User: A tryptophan on a strand of ClpS, the bacterial Clp protease adapter, sits in the site covered by this nanobody.

The target sequence is: MDRKKTPYMAKPLADDETREKDRLAPLYWVVMHNDPVTTMDFVVNIIMKVFSIDYNDAVDIMYNIHNDGLEYITLMPLERAEMKVEQVHLAARRLNYPLTCTIEPEQA

The starting nanobody is: QLQLVESGGGLVQAGGSLRLSCTASGSARIMGWFRQGPGKEREFVAVIILSGGDIYYVDSVKGRFTISRDNAKNTLYLQMNSLKSEDTAVYYCAAYSETNLRERYWGKGTRVTVSS

Backbone model:
Amino acid sequence: MDRKKTPYMAKPLADDETREKDRLAPLYWVVMHNDPVTTMDFVVNIIMKVFSIDYNDAVDIMYNIHNDGLEYITLMPLERAEMKVEQVHLAARRLNYPLTCTIEPEQA
Amino acid sequence: QLQLVESGGGLVQAGGSLRLSCTASGSARIMGWFRQGPGKEREFVAVIILSGGDIYYVDSVKGRFTISRDNAKNTLYLQMNSLKSEDTAVYYCAAYSETNLRERYWGKGTRVTVSS
């Protein structure tokens, strides 16, 4: 599956429009991306706080982001994914970090 | 690696109930149920995120199906109530790979047939 870039702020794509059948996927991945500014400690803490992931798993995810450029965090419905991504971006923005999450559909 | 064994499928009358079980050979942070009806593509039914305890269902089963887990027995359950003919399918247990979350391990499936 080709990975499509989600807008930087993870805004809903269908604010004013009905989308095609593809938007009906029941679950979506939240994907977190590497950047050269955001600290490792912040990444671990945000993964734990926003996604309720324990420390050991959050550290593993953080290292995968740094080593592979991105990592899949967890699954949830689209509206919840949009909310969680916004929470990450708001928290990162307060510290002037460019940490970015994107959302992609899970294949059945 | 991770092995999944489903049980509990069978023939049931519409409006009836069944409980599916899935025993896993190891642990996974994300587990769920999928199903494939006759002539249809496999579809998501329910997922449980063990960290945090989040549970999600496809809309067509909300209020009728309940996913749960017995951590001590490493067993995932799907309680299916108020069954409808459209619930007829092979039900598959799935576990997401801890080393690559996009990869899923699948059981062999258990058949559920809902008669009118």

How does the binder meet that tryptophan?

Model: It is target W29, numbering each chain sequentially, and binder I30, Y96 and L101 lie against it. The site also includes the target's nonpolar L27 and L75 and charged R80 and E106. All structures and binding effects here are computed estimates that only experiments could confirm.

User: Call the best design so far the parent. The first trial is G52D, at a binder glycine that grazes target S52. Does binding survive intact?

Model: No, it is predicted to weaken sharply. The aspartate only brushes target F51 and S52. Binder I30 gains contact with target L75, but binder R29 loses its hydrogen bond to the backbone of target I73. Replacing a flexible glycine may disturb the neighboring loops.

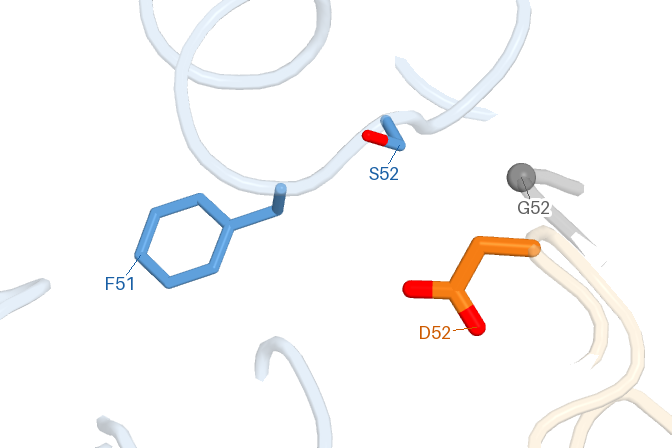
G52D beside target F51 and S52, with the old side chain gray, the new one orange and target residues blue. Each close-up shows one of several predicted models, with close polar atoms joined by dashes; only those that persist from model to model count as bonds in the text.

User: Binder Y96 rests against target W29 and L75 and hydrogen-bonds to E106. Does Y96S make the binder stickier?

Model: No, far less sticky by prediction. No reliable bound arrangement emerges. Serine keeps a hydroxyl, but is probably too short to cover the tryptophan or reach the glutamate.

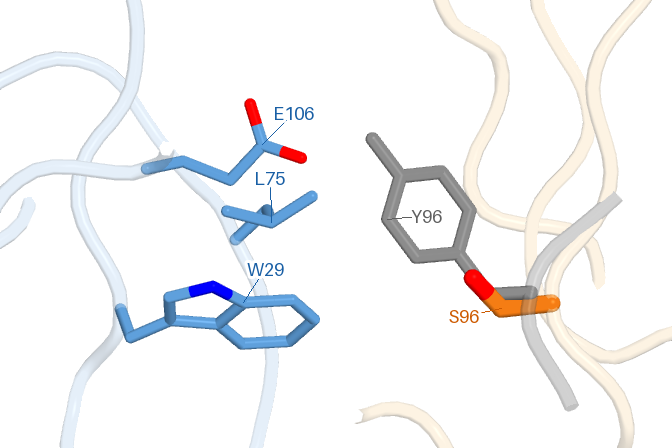
Y96S laid onto the parent's pose, with target W29, L75 and E106.

User: Binder D54 forms a salt bridge with target R80. How does D54E look for binding?

Model: Unremarkable, with predicted binding about unchanged, so the parent stays. Glutamate makes the same bridge, suggesting that this pairing tolerates an extra methylene.

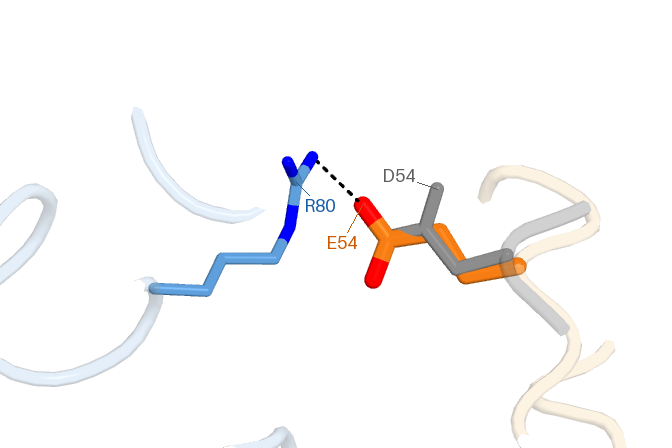
D54E beside target R80.

User: Binder S51 lightly touches target S52 and I53. Would S51G strengthen the grip?

Model: No, it weakens the modelled grip. Those light contacts remain, but binder Y56 loses its hydrogen bond to target R80. Glycine may loosen the loop that leads to the tyrosine.

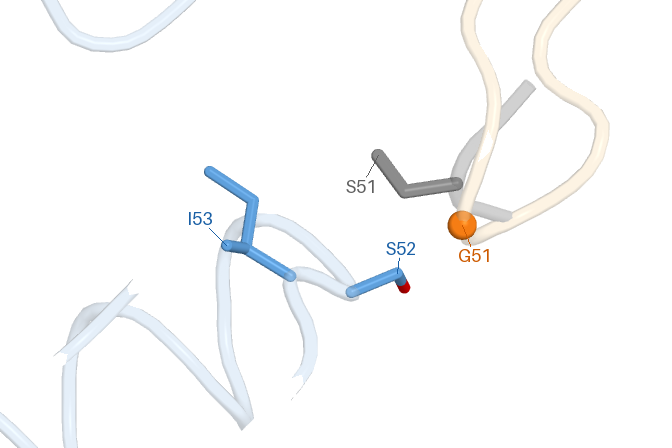
S51G with target S52 and I53.

User: Y96L puts leucine in place of the ring that meets target W29, L75 and E106. Does this variant bind more tightly or more loosely than the parent?

Model: Much more loosely, the prediction says, and its placement on the target is uncertain. Hydrophobicity alone seems insufficient, since leucine offers neither a flat aromatic face nor a hydrogen-bonding tip.

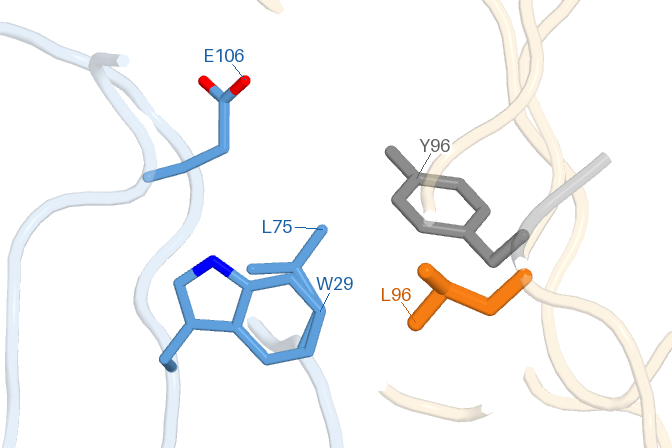
Y96L with target W29, L75 and E106.

User: Binder R29 hydrogen-bonds to the backbone of target I73. If the binder carried R29T, would binding get stronger?

Model: No, it is expected to weaken greatly instead. The variant has no dependable pose. Short, branched threonine plausibly cannot span the distance that arginine does.

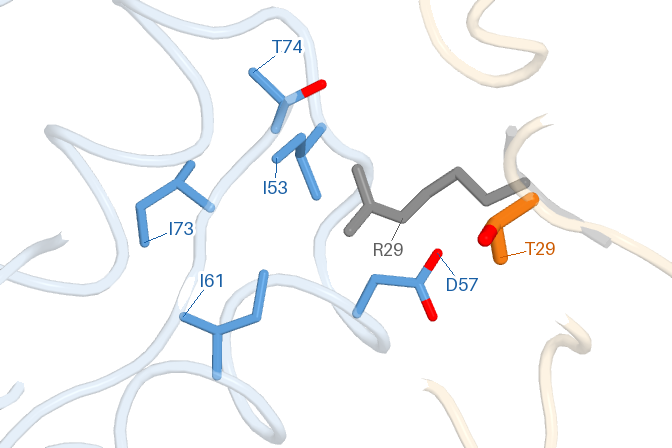
R29T laid onto the parent's pose, with target I53, D57, I61, I73 and T74.

User: Y96F removes the hydroxyl from the tyrosine that bonds to target E106 and leans on W29 and L75. Does binding survive intact?

Model: No, predicted binding weakens, though less than with serine or leucine. Phenylalanine still touches target W29 and E106, but the hydrogen bond is gone, and target L75 now meets binder I30 instead. The ring appears to do much of the work, with the hydroxyl adding to it.

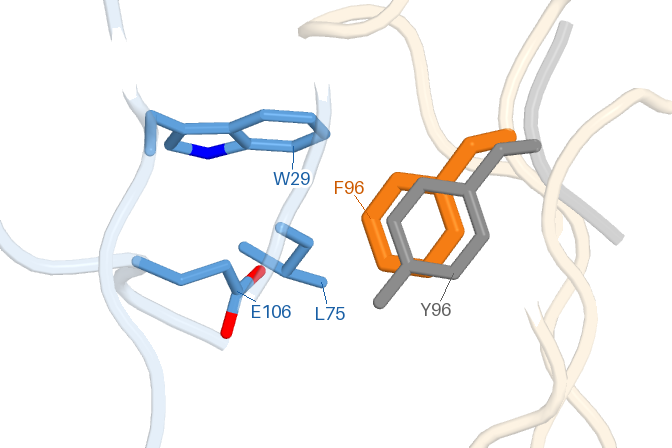
Y96F with target W29, L75 and E106.

User: Binder G52 skims target S52, and binder L101 lies against target W29. Does G52M with L101D make the binder stickier?

Model: No, the pair is predicted to leave it far less sticky, with no reliable placement on the target. A carboxylate would be a poor substitute for leucine against the tryptophan's nonpolar face, but methionine could also disturb its own loop, and this trial cannot tell the two effects apart.

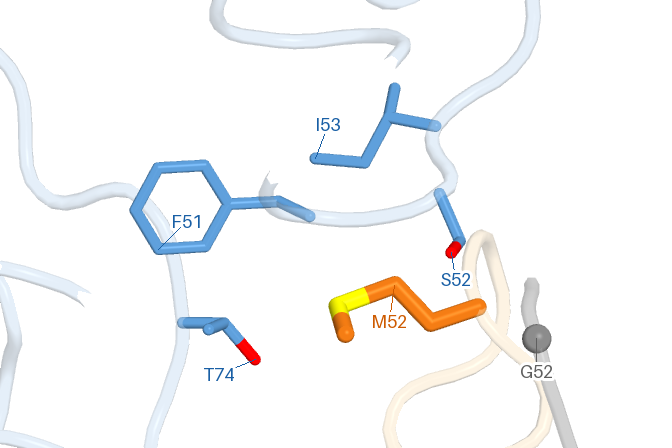
G52M with target F51, S52, I53 and T74.

User: Binder E98 has no consistent contact with the target. How does E98R look for binding?

Model: Promising: predicted binding improves, and this variant becomes the parent. The arginine forms a salt bridge with target D57. Binder I30 and I49 also settle against target L75, and binder L101 against target I73. Reversing the charge near an acidic helix likely turns repulsion into attraction, which may seat the nonpolar residues more closely.

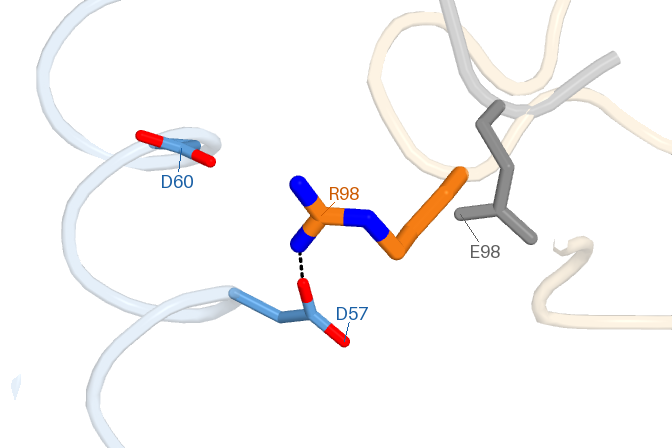
E98R with target D57 and D60.

User: Binder Y56 now lies against target L27, M76, P77 and R80, and hydrogen-bonds to that arginine. Would Y56W strengthen the grip?

Model: No, it weakens the computed grip. Tryptophan touches the same residues but lacks the hydrogen bond, and binder I49 parts from target L75. A larger ring apparently does not make up for tyrosine's hydroxyl.

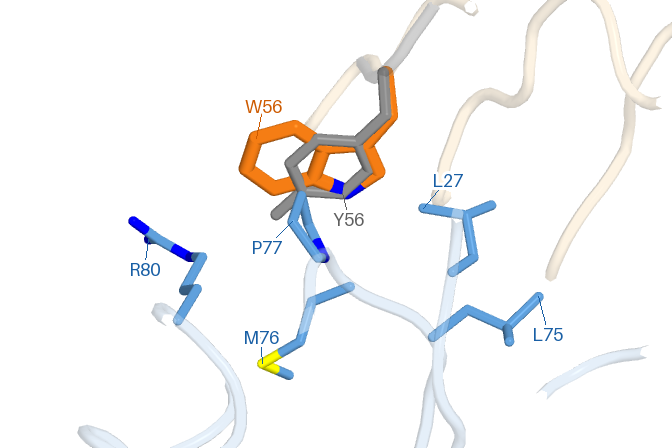
Y56W with target L27, L75, M76, P77 and R80.

User: Binder R29 now rests on target I61, and binder S51 on target I53. Does R29V with S51N bind more tightly or more loosely than the parent?

Model: More loosely, by prediction. Asparagine keeps the I53 contact and adds a hydrogen bond to the backbone of target D54, while valine finds no steady partner. Binder F34, I49 and L101 lose touch with target A108, L75 and I73, respectively. Losing arginine's reach would fit the R29T result, but this trial cannot separate the two mutations.

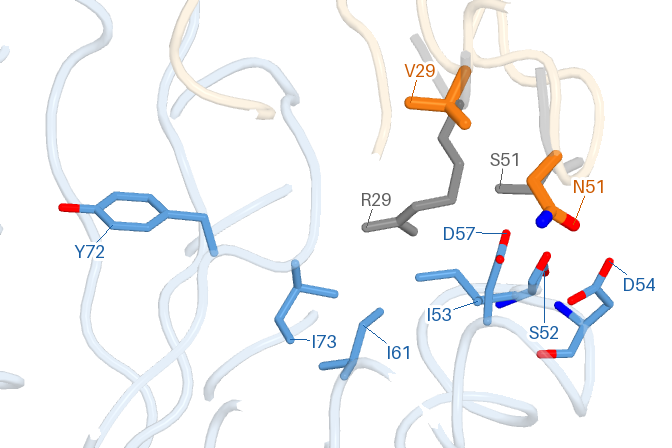
R29V and S51N, with target residues including I53, D54, I61 and I73.

User: Binder G52 grazes target S52, and binder T99 grazes target N64 and E71. If the binder carried G52D and T99L, would binding get stronger?

Model: Yes, it is predicted to get stronger, so both mutations carry forward. The aspartate only skims target F51 and S52, and the leucine target N64. Elsewhere, binder R42 gains a hydrogen bond to the backbone of target A108, and binder R102 gains contact with target D68 and a salt bridge with E71. Binder Y56, Y96 and L101 give up packing against target R80, L75 and I73, respectively.

The mutated residues' own contacts do not explain the gain. G52D alone does badly in the starting design, but E98R is now present too, so T99L cannot be given sole credit.

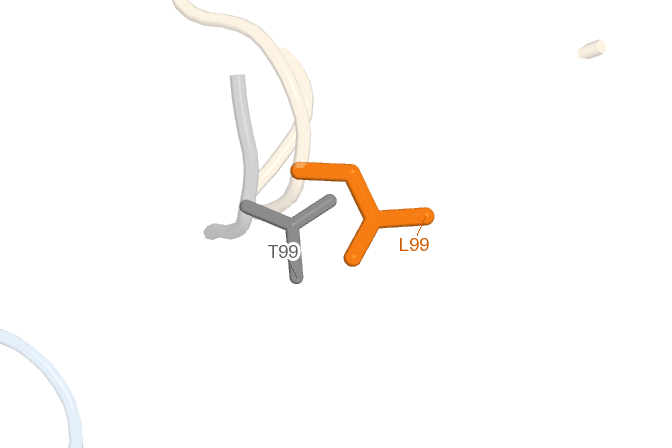
T99L, with no target residue close enough to be drawn.

User: Binder Y96 meets target W29 and E106, while binder R102 lies against target D68 and Y72 and forms salt bridges with D68 and E71. Does binding survive Y96A with R102W intact?

Model: No, it is expected to become far weaker, and no trustworthy pose results. Alanine removes the ring, and tryptophan removes a charge suited to the acidic patch. Earlier results at position 96 suggest that alanine could be enough to cause this, so the cost of R102W is unknown.

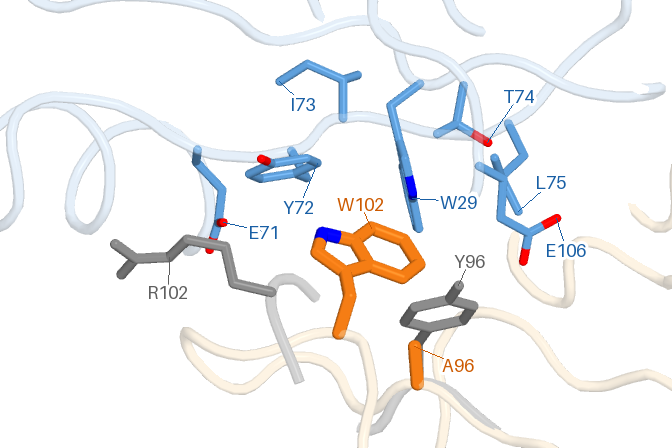
Y96A and R102W laid onto the parent's pose, with target residues including W29, E71, Y72 and E106.

User: Binder S51 brushes target S52 and I53, and binder Y96 covers target W29 and bonds to E106. Does S51L with Y96R make the binder stickier?

Model: No, much less sticky as modelled. Leucine lies against target I53, and arginine touches target W29 and forms a salt bridge with E106. Yet the binder shifts: its R29 and R42 lose hydrogen bonds to the target backbone at I73 and A108, and its F34 leaves A108. Attractive local contacts may come at the expense of overall fit, though either mutation could be responsible.

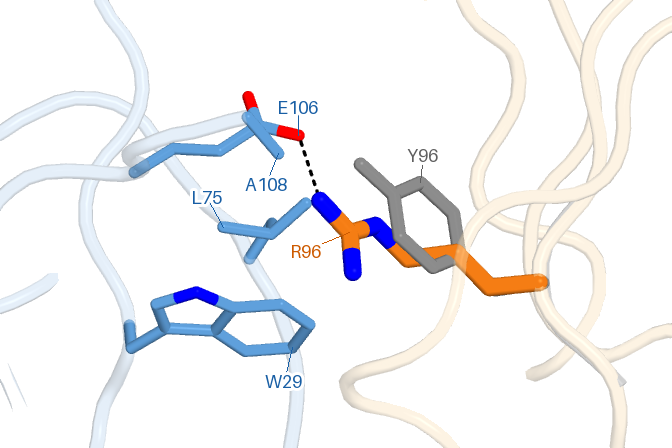
Y96R with the parent laid onto the new pose, showing target W29, L75, E106 and A108.

User: Binder N100 has no lasting partner on the target. How does N100S look for binding?

Model: Promising: computed binding improves, and the mutation joins the parent. Serine hydrogen-bonds to target E71. Its compact side chain probably places a donor where the carboxylate can use it, as the longer amide does not.

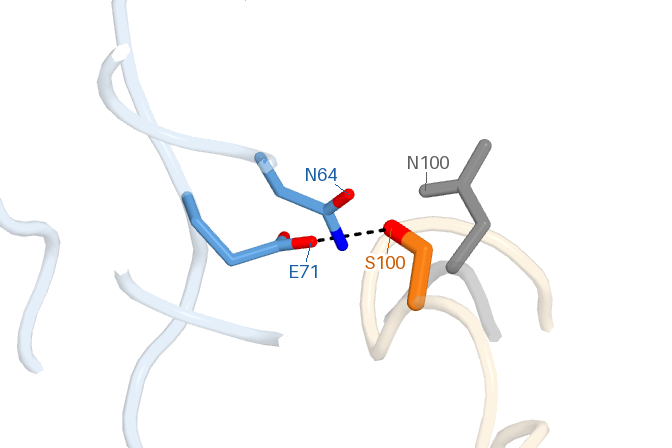
N100S with target N64 and E71.

User: Binder R29 leans on target I61 in this parent. Would R29K strengthen the grip?

Model: No, it weakens the predicted grip. Lysine lies against target D57 instead of I61. Positive charge alone seems inadequate, and arginine's longer reach and flat guanidinium group may suit this surface better.

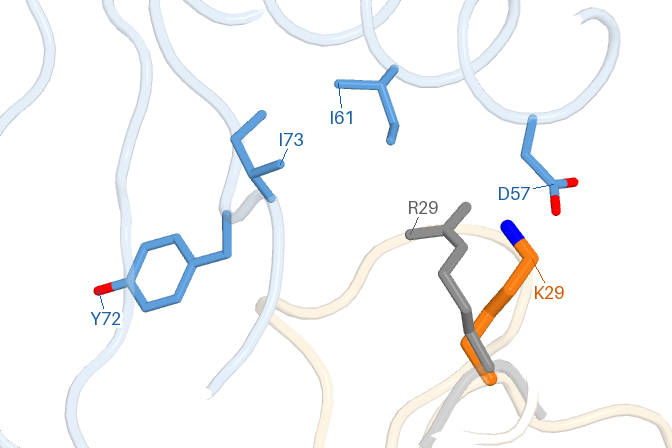
R29K with target D57, I61, Y72 and I73.

User: R29N replaces that same arginine on target I61 with an amide. Does this variant bind more tightly or more loosely than the parent?

Model: Far more loosely, according to the prediction. Asparagine makes no stable contact, and the binder moves. Hydrogen bonds vanish between binder R42 and target A108, the binder's L99 backbone and target N64, and binder S100 and target E71. Arginine may therefore help orient the whole nanobody.

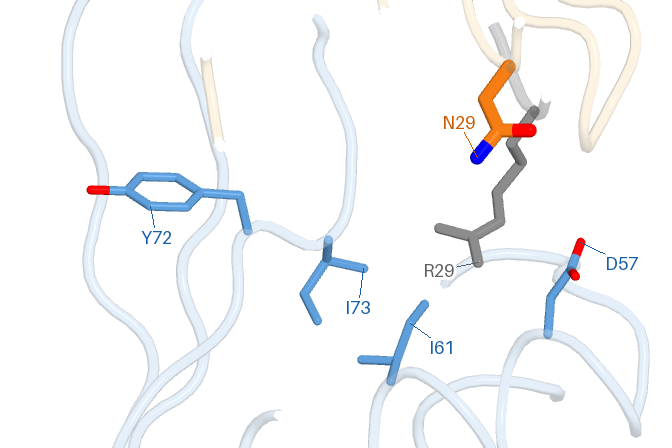
R29N with target D57, I61, Y72 and I73.

User: The backbone of binder L99 hydrogen-bonds to target N64, and binder S100 bonds to target E71. If the binder carried L99P and S100T, would binding get stronger?

Model: No, it is expected to weaken greatly instead. Both hydrogen bonds persist, binder R29 gains packing and a salt bridge with target D57, and binder S51 settles on target I53. These contacts do not account for the drop. Proline's rigidity or threonine's branching might strain the loop.

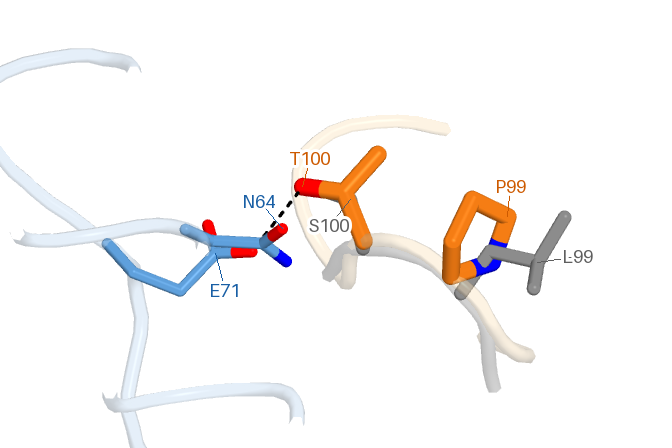
L99P and S100T with target N64 and E71.

User: Which design comes out best overall?

Model: The one carrying G52D, E98R, T99L and N100S. It is predicted to bind far better than the start, with a confidently modelled interface.

Its sequence is: QLQLVESGGGLVQAGGSLRLSCTASGSARIMGWFRQGPGKEREFVAVIILSDGDIYYVDSVKGRFTISRDNAKNTLYLQMNSLKSEDTAVYYCAAYSRLSLRERYWGKGTRVTVSS

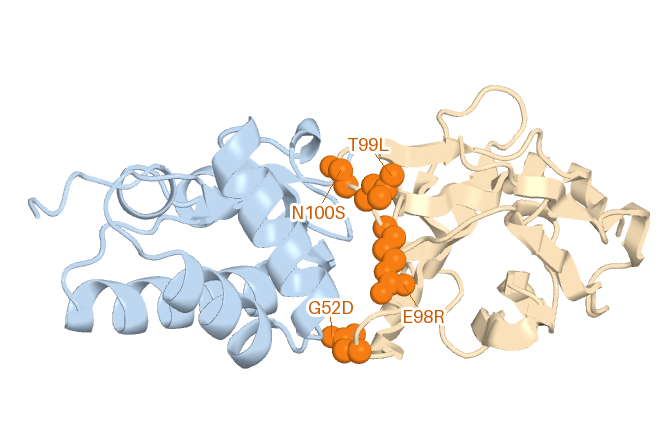
The whole final complex, with the target pale blue, the binder pale orange and the side chains that differ from the start as orange spheres.

User: What does this target want from a binder?

Model: The predictions favor tyrosine at binder position 96, with its ring on target W29 and its hydroxyl at E106, and another tyrosine at 56, lying on target L27, M76 and P77 and bonding to R80. They favor arginine at binder position 29, where even lysine falls short, arginine at 98 facing target D57, and serine at 100 for target E71. Either acidic side chain serves at 54 opposite target R80.

In the best model, binder I30, F44, V47, I49 and L101 cover nonpolar surface around target L27, W29 and L75. Binder R102 pairs with target D68 and E71, and binder R104 with target E106. None of these positions is tested alone, and binder D52 and L99 are favored only as a pair alongside R98.

The predictions argue against losing the ring at binder position 96, shortening 29, enlarging 56 to tryptophan or putting glycine at 51. They also disfavor G52M with L101D, and L99P with S100T, the latter showing that a variant can gain contacts and still be expected to bind worse.